# Changing a minibinder against an Aeromonas CheW-like protein

The binder, an 88-residue miniprotein, covered a surface of a CheW-like domain-containing protein from Aeromonas. That surface was made mostly of strands, with a short helical stretch at one side, and mixed hydrophobic side chains with polar and charged ones.

Target sequence: MDIIMNNIGSQAGESSASNYFMFRLNAGDSQYFAIDASEIKEIIVAPRLNKLPGYKGLVEGAFSLRESVVSVVDTCVAIGKRAMSPDDKKFVVVIERDKKLFGLMAAQVASIFSKNKSELLPPPPSLGSRHCITAIFNHHPDGDSKGQGRLVSVLDTGQILTSIG

Starting binder sequence: MRLLEEIRGLVDGHDYEFRVYDLVLPNGRRVRATVIVAPFKDAPEPTARVFIFQLDGDGEPVRVTVVDIPAAEFSEARLRRLVEEAAQ

Modelled complex:
Amino acid sequence: MDIIMNNIGSQAGESSASNYFMFRLNAGDSQYFAIDASEIKEIIVAPRLNKLPGYKGLVEGAFSLRESVVSVVDTCVAIGKRAMSPDDKKFVVVIERDKKLFGLMAAQVASIFSKNKSELLPPPPSLGSRHCITAIFNHHPDGDSKGQGRLVSVLDTGQILTSIG
Amino acid sequence: MRLLEEIRGLVDGHDYEFRVYDLVLPNGRRVRATVIVAPFKDAPEPTARVFIFQLDGDGEPVRVTVVDIPAAEFSEARLRRLVEEAAQ
């Protein structure tokens, strides 16, 4: 007996639905960030990095992933915050832009969630393009839809990577 | 294997699917797999991009594997094999 799971009802969404990969930059902080999951090529435990001369604070270094070089940034610095604690540099989220590979340092990785455009709120003025944040949303973990959610800041990887050049 | 969430739609006129699965491997390892079917720009054909989160006892991801397969090849049987291979 073959059961076809895709026959279970679902809702059709216009191009307004997006998938967000959620992560934290500080394991002891309640603040969450997100990027568009479609940009992710790979997520790995942070490897030893080769330091790159000429980059101050923003670029942690680089490593080889198979036959490609991945330039890794301190994600906090990239969004205008103080540098990440060394203990929080645990994962690298590898993304591809313009045929180059970049890494975003993360302290914890969580999961991927789908959000409709109607669930996205504009960022507070203090956080907008100054901090590479394009939207925020309220996320309710594990079915607690009536309680307080968590505010998640959506990062614009294009703005982050433009600052590297 | 248990399907936790499924959303279907269109992106730029092409089929889009988002699915989240909860799995427990034979060795007891918990896995959460997120499958996104879309016309990704870095792929020549519609692709199922599979994010395989291996979880520890506290439910925290400890390893994440990303695997692309053609969308036409996706099935729950194929997903189980991908997850088992990632866990080796």
């Amino acid at each position: 007996m073959d059961i076809i799971m895709n026959n279970i009802g679902s809702q059709a969404g216009e191009s307004s639905a997006s998938n967000y990969f959620m992560f934290r930059l500080n394991a002891g902080d309640s603040q969450y960030f997100a990027i568009d999951a479609s940009e992710i090529k790979e997520i790995i435990v942070a490897p030893r990095l080769n330091k790159l001369p000429g980059y101050k604070g923003l670029v942690e270094g680089a490593f080889s992933l198979r036959e490609s070089v991945v330039s890794v940034v301190d994600t906090c610095v990239a969004i205008g915050k103080r540098a990440m604690s060394p203990d929080d540099k645990k994962f690298v989220v590898v993304i591809e832009r313009d045929k180059k590979l970049f890494g975003l340092m993360a302290a914890q990785v969580a999961s991927i969630f789908s959000k409709n455009k109607s669930e996205l709120l504009p960022p507070p003025p203090s956080l907008g393009s100054r901090h590479c944040i394009t939207a925020i949303f309220n996320h309710h973990p594990d079915g607690d839809s009536k309680g307080q959610g968590r505010l998640v800041s959506v990062l614009d990887t294009g703005q982050i990577l433009t600052s590297i050049g | 294997m248990r399907l936790l969430e499924e959303i279907r739609g269109l992106v730029d006129g092409h089929d889009y699917e988002f699915r989240v699965y909860d799995l427990v491997l034979p060795n007891g390892r918990r896995v959460r797999a997120t499958v996104i079917v879309a016309p990704f720009k870095d792929a020549p054909e519609p692709t199922a991009r599979v994010f395989i989160f291996q979880l520890d006892g506290d439910g925290e991801p400890v390893r994440v594997t990303v695997v692309d397969i053609p969308a036409a090849e996706f099935s729950e049987a194929r997903l189980r094999r991908l997850v088992e291979e990632a866990a080796q």

All structures here were modelled, and the effect of each change was judged from those predictions, without any measurement. Each candidate was compared with the reference, the best design up to that point, beginning with the starting binder. All changes were made in the binder.

## Ile36 to Tyr

Changing Ile36 to Tyr was predicted to weaken binding greatly. The isoleucine, on the third strand, had rested against target Asn19, whereas the tyrosine variant could not be placed reliably. A long phenolic side chain may not fit where a compact, branched one did.

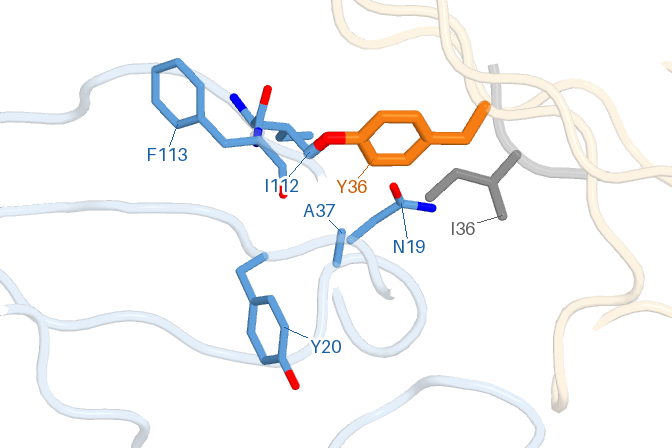
Ile36 to Tyr, with the old side chain gray, the new one orange, and target Asn19, Ala37 and Ile112 among the residues in blue. Here and below, any dashes link polar atoms that lie close in one sampled model; the text goes by what most predictions agree on, which may be fewer bonds.

## His14 to Glu, Ile36 to Tyr, Phe74 to Met

Combining His14 to Glu, Ile36 to Tyr and Phe74 to Met scored far below the reference. Neither His14 nor Phe74 had consistently touched the target. The binding mode was again uncertain, and Tyr36 could have been enough to cause that.

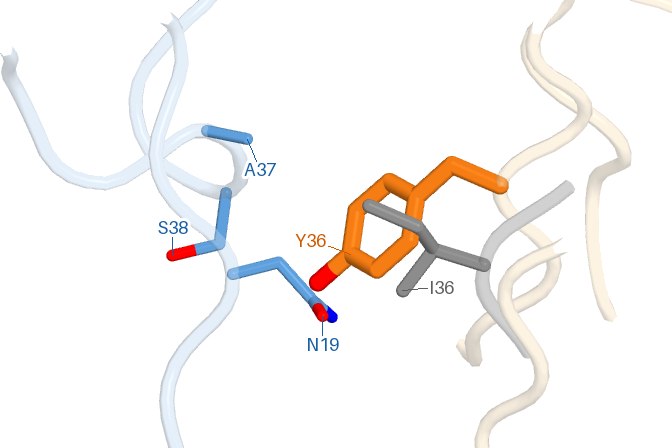
Ile36 to Tyr, with target Asn19, Ala37 and Ser38.

## Asp15 to Ser

The predicted effect of Asp15 to Ser was negative. This second-strand aspartate had no regular partner on the target, so the contacts did not explain why removing its charge left the complex poorly defined.

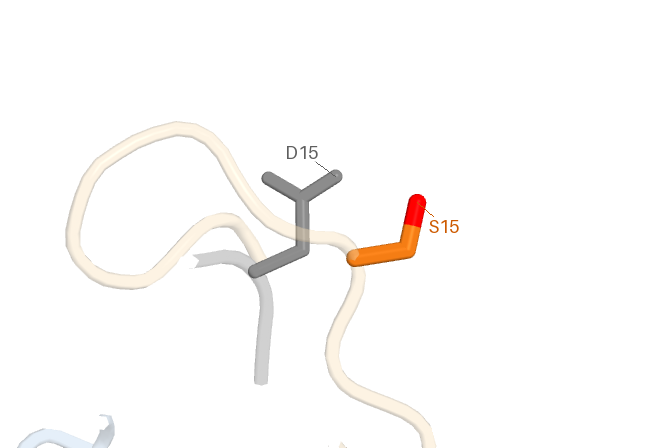
Asp15 to Ser, with no target residue near enough to draw.

## Asp42 to Glu

With Asp42 changed to Glu, the binder was predicted to bind more weakly. The loop aspartate had formed a salt bridge with target Lys41, close to target Glu96. An extra methylene might carry the carboxylate away from the lysine or toward the like charge, though the variant's placement was too doubtful to tell.

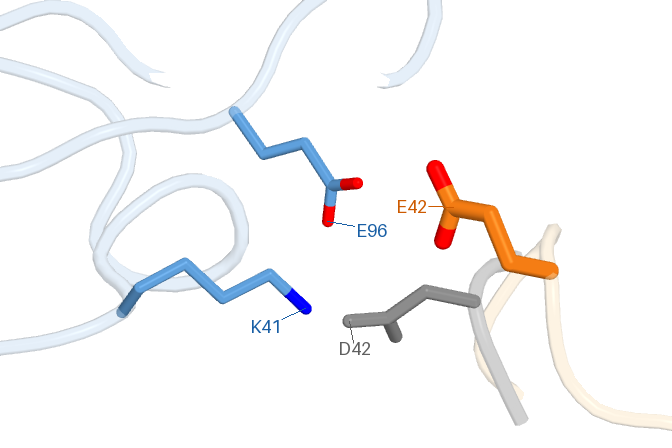
Asp42 to Glu, with target Lys41 and Glu96.

## Arg8 to Phe, Phe18 to His, Val66 to Lys

Together, Arg8 to Phe, Phe18 to His and Val66 to Lys scored below the reference. Arg8 had only grazed target Gln11, but Phe18 had lain against target Asn19, Ile112, Phe113 and Ser114, and Val66 against target Lys41 and Glu42. No dependable complex emerged. Histidine's smaller, more polar ring or a lysine beside target Lys41 could each have contributed.

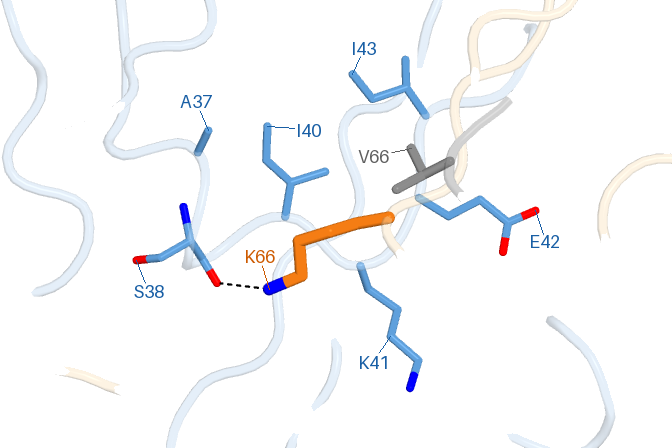
Val66 to Lys, with target residues including Lys41, Glu42 and Ile43.

## Leu3 to Tyr, Phe18 to Asn, Thr34 to Phe

Leu3 to Tyr, Phe18 to Asn and Thr34 to Phe were jointly predicted to strengthen binding, and this candidate became the reference. Position 3 made no lasting target contact before or after. Asn18 traded the ring's packing for hydrogen bonds to target Asn19 and Ser114, while Phe34 offered target Ile112 a larger nonpolar face than threonine had.

The binder also shifted. Its Tyr16 left target Asn19 for Ala17, its Arg49 gained a hydrogen bond to the backbone of target Ile40, and its Val64 reached target Val109. No single change could be credited.

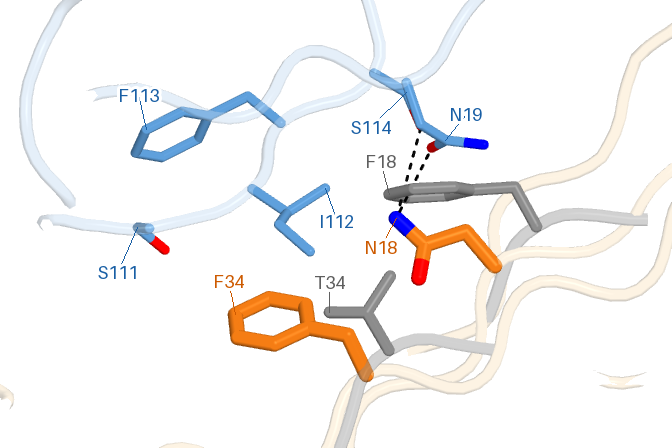
Phe18 to Asn and Thr34 to Phe, with target Asn19 and Ser111 through Ser114.

## Glu5 to Leu

Glu5 to Leu had a strongly negative predicted effect. The glutamate, on the first strand, had not held any target contact, yet with leucine there the model could not settle on a binding mode. The contacts offered no explanation.

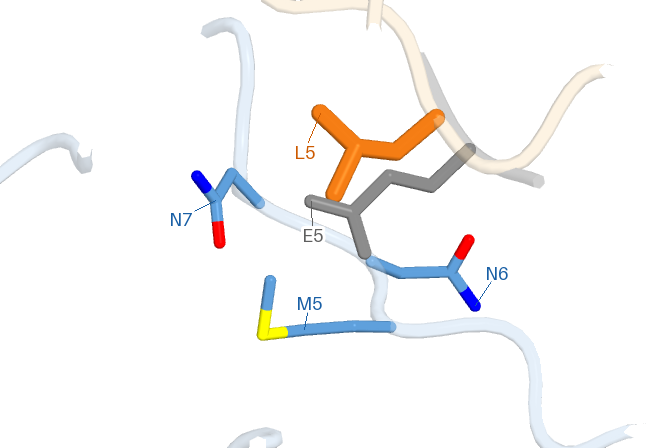
Glu5 to Leu, with target Met5, Asn6 and Asn7.

## Pro61 to Lys

The candidate with Pro61 changed to Lys scored well below the reference. The proline had sat in a loop against target Val109 and Ala110, and without it the placement became unreliable. A flexible, charged lysine probably replaced neither the small nonpolar contact nor proline's restraint on the backbone.

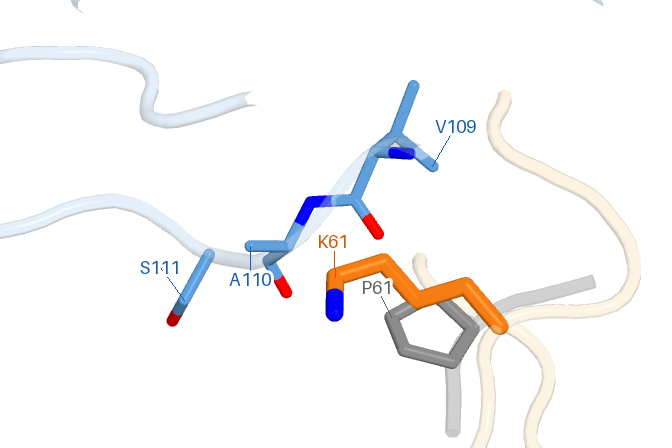
Pro61 to Lys, laid onto the earlier design's pose, with target Val109, Ala110 and Ser111.

## Asn18 to Phe

Changing Asn18 back to Phe was predicted to strengthen binding greatly, making this the new reference. The asparagine's hydrogen bonds to target Asn19 and Ser114 gave way to ring contacts with target Ile112, Phe113 and Ser114. As the binder shifted, its Pro61 lost target Ala110, but its Tyr16 returned to target Asn19 and hydrogen-bonded to both that residue and Ser114.

This single change showed that the model preferred phenylalanine here, probably because the ring covered nonpolar surface while Tyr16 satisfied the polar groups. It also suggested that the earlier gain had come despite Asn18.

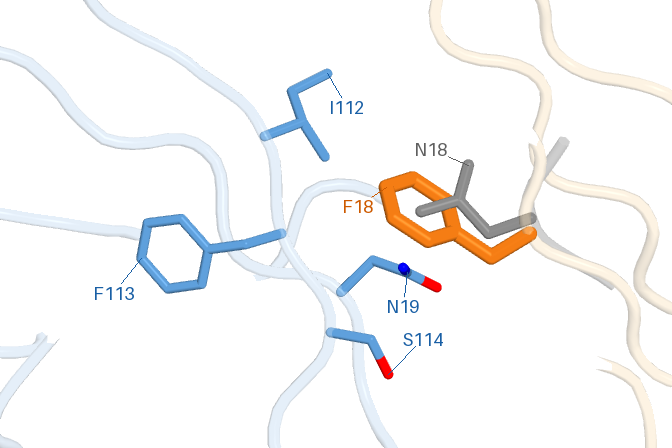
Asn18 to Phe, with target Asn19, Ile112, Phe113 and Ser114.

## His14 to Glu

On its own, His14 to Glu was predicted to weaken binding. Neither side chain consistently reached the target from this second-strand position, so no direct contact accounted for the loss.

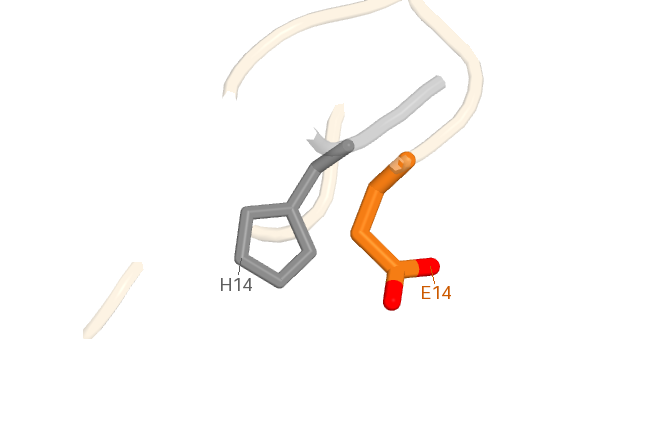
His14 to Glu, with no target residue within drawing range.

## Ile36 to Tyr

Made in the current reference, Ile36 to Tyr had a large negative predicted effect. Isoleucine had still been touching target Asn19, and tyrosine again left no trustworthy arrangement. Having Tyr3 and Phe34 had not made the ring acceptable.

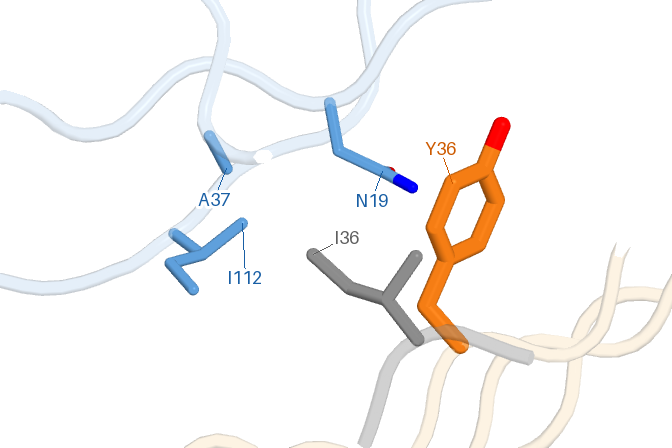
Ile36 to Tyr, with target Asn19, Ala37 and Ile112.

## Ile36 to Leu, Phe53 to Tyr, Glu60 to Tyr

A binder carrying Ile36 to Leu, Phe53 to Tyr and Glu60 to Tyr was predicted to bind much more weakly. It was modelled on a different part of the target, with Leu36 meeting target Ile8 instead of Asn19. Phe53 had nestled against target Phe21, Ser111 and Ile112, whereas Tyr53 lay by target Pro122 to Pro124 and Ile136, hydrogen-bonding to the backbone. Glu60 had just brushed target Gln108, while Tyr60 met a patch including target Phe33, Ile79 and Ile133.

The hydroxyl at position 53 may have suited the original, largely nonpolar site poorly, but the three changes could not be separated.

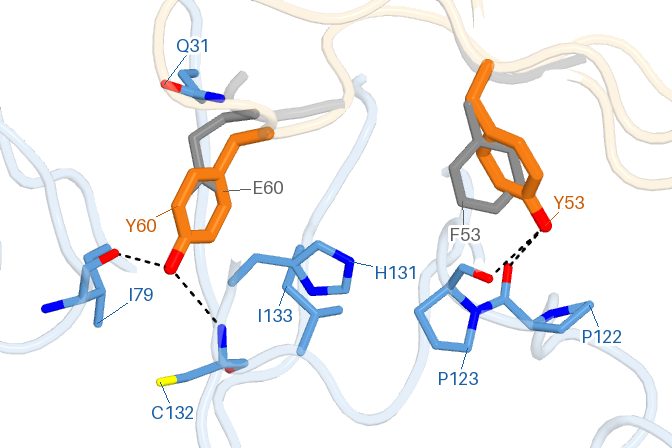
Phe53 to Tyr and Glu60 to Tyr, with the old binder laid onto the new pose and target residues including Ile79, Pro122, Pro123 and Ile133.

## Gly9 to Arg

Gly9 to Arg left predicted binding essentially unchanged and was not kept. Neither residue made a persistent target contact from the first strand. The binder shifted, and its Tyr16, Phe18 and Val20 formed backbone hydrogen bonds with target Gly13, Gln11 and Ile8, respectively. This pairing with the target's N-terminal segment brought no evident advantage.

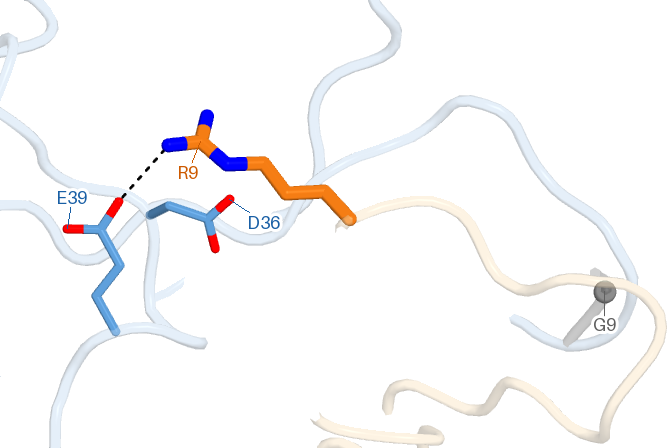
Gly9 to Arg, with the old binder laid onto the new pose, and target Asp36 and Glu39.

## Ile36 to Tyr, Ala48 to Leu, Val62 to Thr

The combination of Ile36 to Tyr, Ala48 to Leu and Val62 to Thr scored far below the reference. Ala48 had not engaged the target, and Val62 had only skimmed target Val45 and Phe91. The binder's position became uncertain, as with Tyr36 alone, so little could be learned about the other two changes.

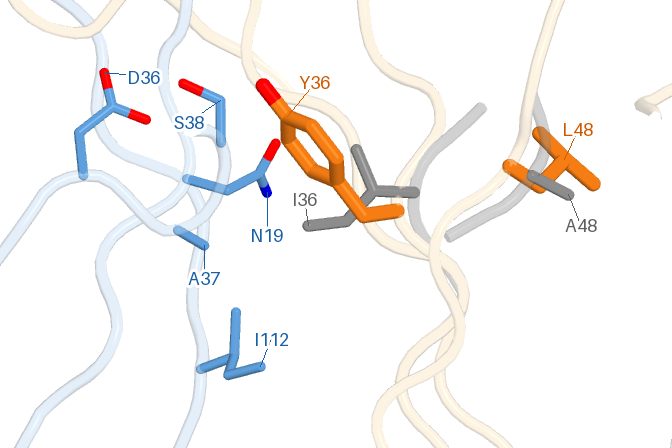
Ile36 to Tyr and Ala48 to Leu, laid onto the earlier design's pose, with target residues including Asn19, Ala37 and Ser38.

## His14 to Glu, Ile36 to Tyr, Ser75 to Asp

For His14 to Glu, Ile36 to Tyr and Ser75 to Asp, the predicted effect was sharply negative. Only Ile36 had been in regular contact with the target, and no convincing complex formed. Glu14 and Tyr36 had each been unfavorable alone, leaving the effect of Asp75, in a loop, unknown.

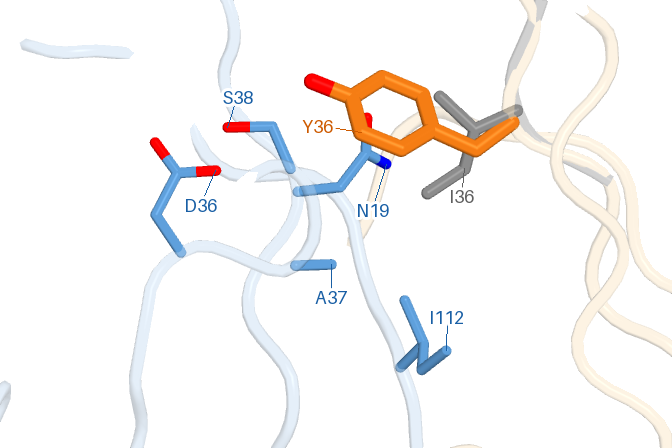
Ile36 to Tyr, laid onto the earlier design's pose, with target residues including Asn19, Asp36 and Ile112.

## Phe40 to Leu, Val64 to Asp, Val66 to Asn

Phe40 to Leu, Val64 to Asp and Val66 to Asn together were predicted to weaken binding substantially. Phe40 had leaned on target Ser38 from a loop. Both fifth-strand valines had touched target Ile43, with Val66 also meeting target Lys41 and Glu42. The variant could not be positioned with confidence. Aspartate and asparagine are poor partners for isoleucine and poor strand formers, a plausible cause, though no change was tested separately.

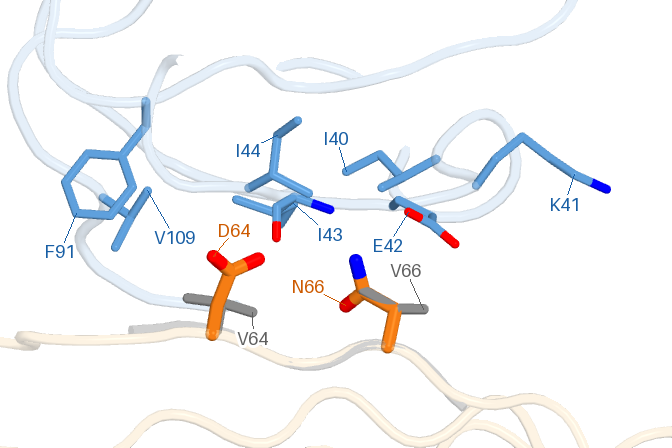
Val64 to Asp and Val66 to Asn, laid onto the earlier design's pose, with target residues including Lys41, Glu42 and Ile43.

## The best design

The best design came from restoring Phe18. It had a confidently modelled interface and was predicted to bind much more tightly than the start, from which it differed only by Leu3 to Tyr and Thr34 to Phe. Phe34, against target Ser111 and Ile112, was the likelier contributor, but the two were never tested apart.

Final binder sequence: MRYLEEIRGLVDGHDYEFRVYDLVLPNGRRVRAFVIVAPFKDAPEPTARVFIFQLDGDGEPVRVTVVDIPAAEFSEARLRRLVEEAAQ

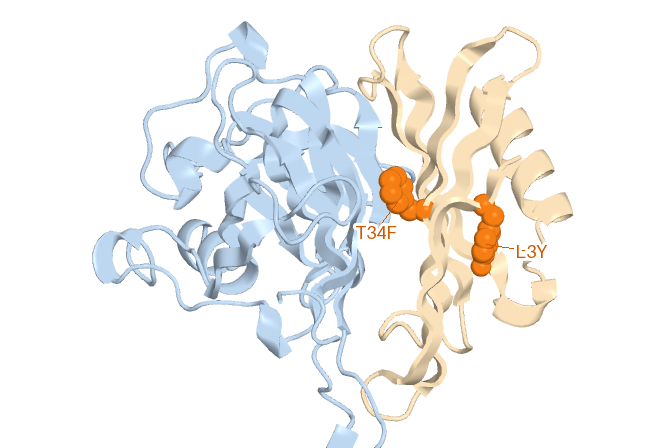
The whole final complex, with the target pale blue, the binder pale orange and the side chains that differ from the start as orange spheres.

## What this target wants

The predictions favored aromatic, nonpolar cover around target Ile112, supplied by binder Phe18, Phe34, Phe51 and Phe53, with the clearest evidence at position 18. Beside this cluster they favored compact Ile36 against target Asn19 and Pro61 against target Val109. Binder Val64 and Val66 covered target Ile43, and Phe40 met target Ser38, though these were only changed in combination.

Polar contacts completed the modelled interface. Binder Tyr16 hydrogen-bonded to target Asn19 and Ser114, and binder Arg49 to the backbone of target Ser38 and Ile40, although neither was varied. Opposite target Lys41, aspartate at binder position 42 was preferred to glutamate.

The predictions argued against tyrosine at binder position 36, asparagine at 18, lysine at 61 and, less certainly, polar replacements for the valines at 64 and 66. They also favored keeping binder Glu5, His14 and Asp15, so lacking a target contact did not make a position free to change.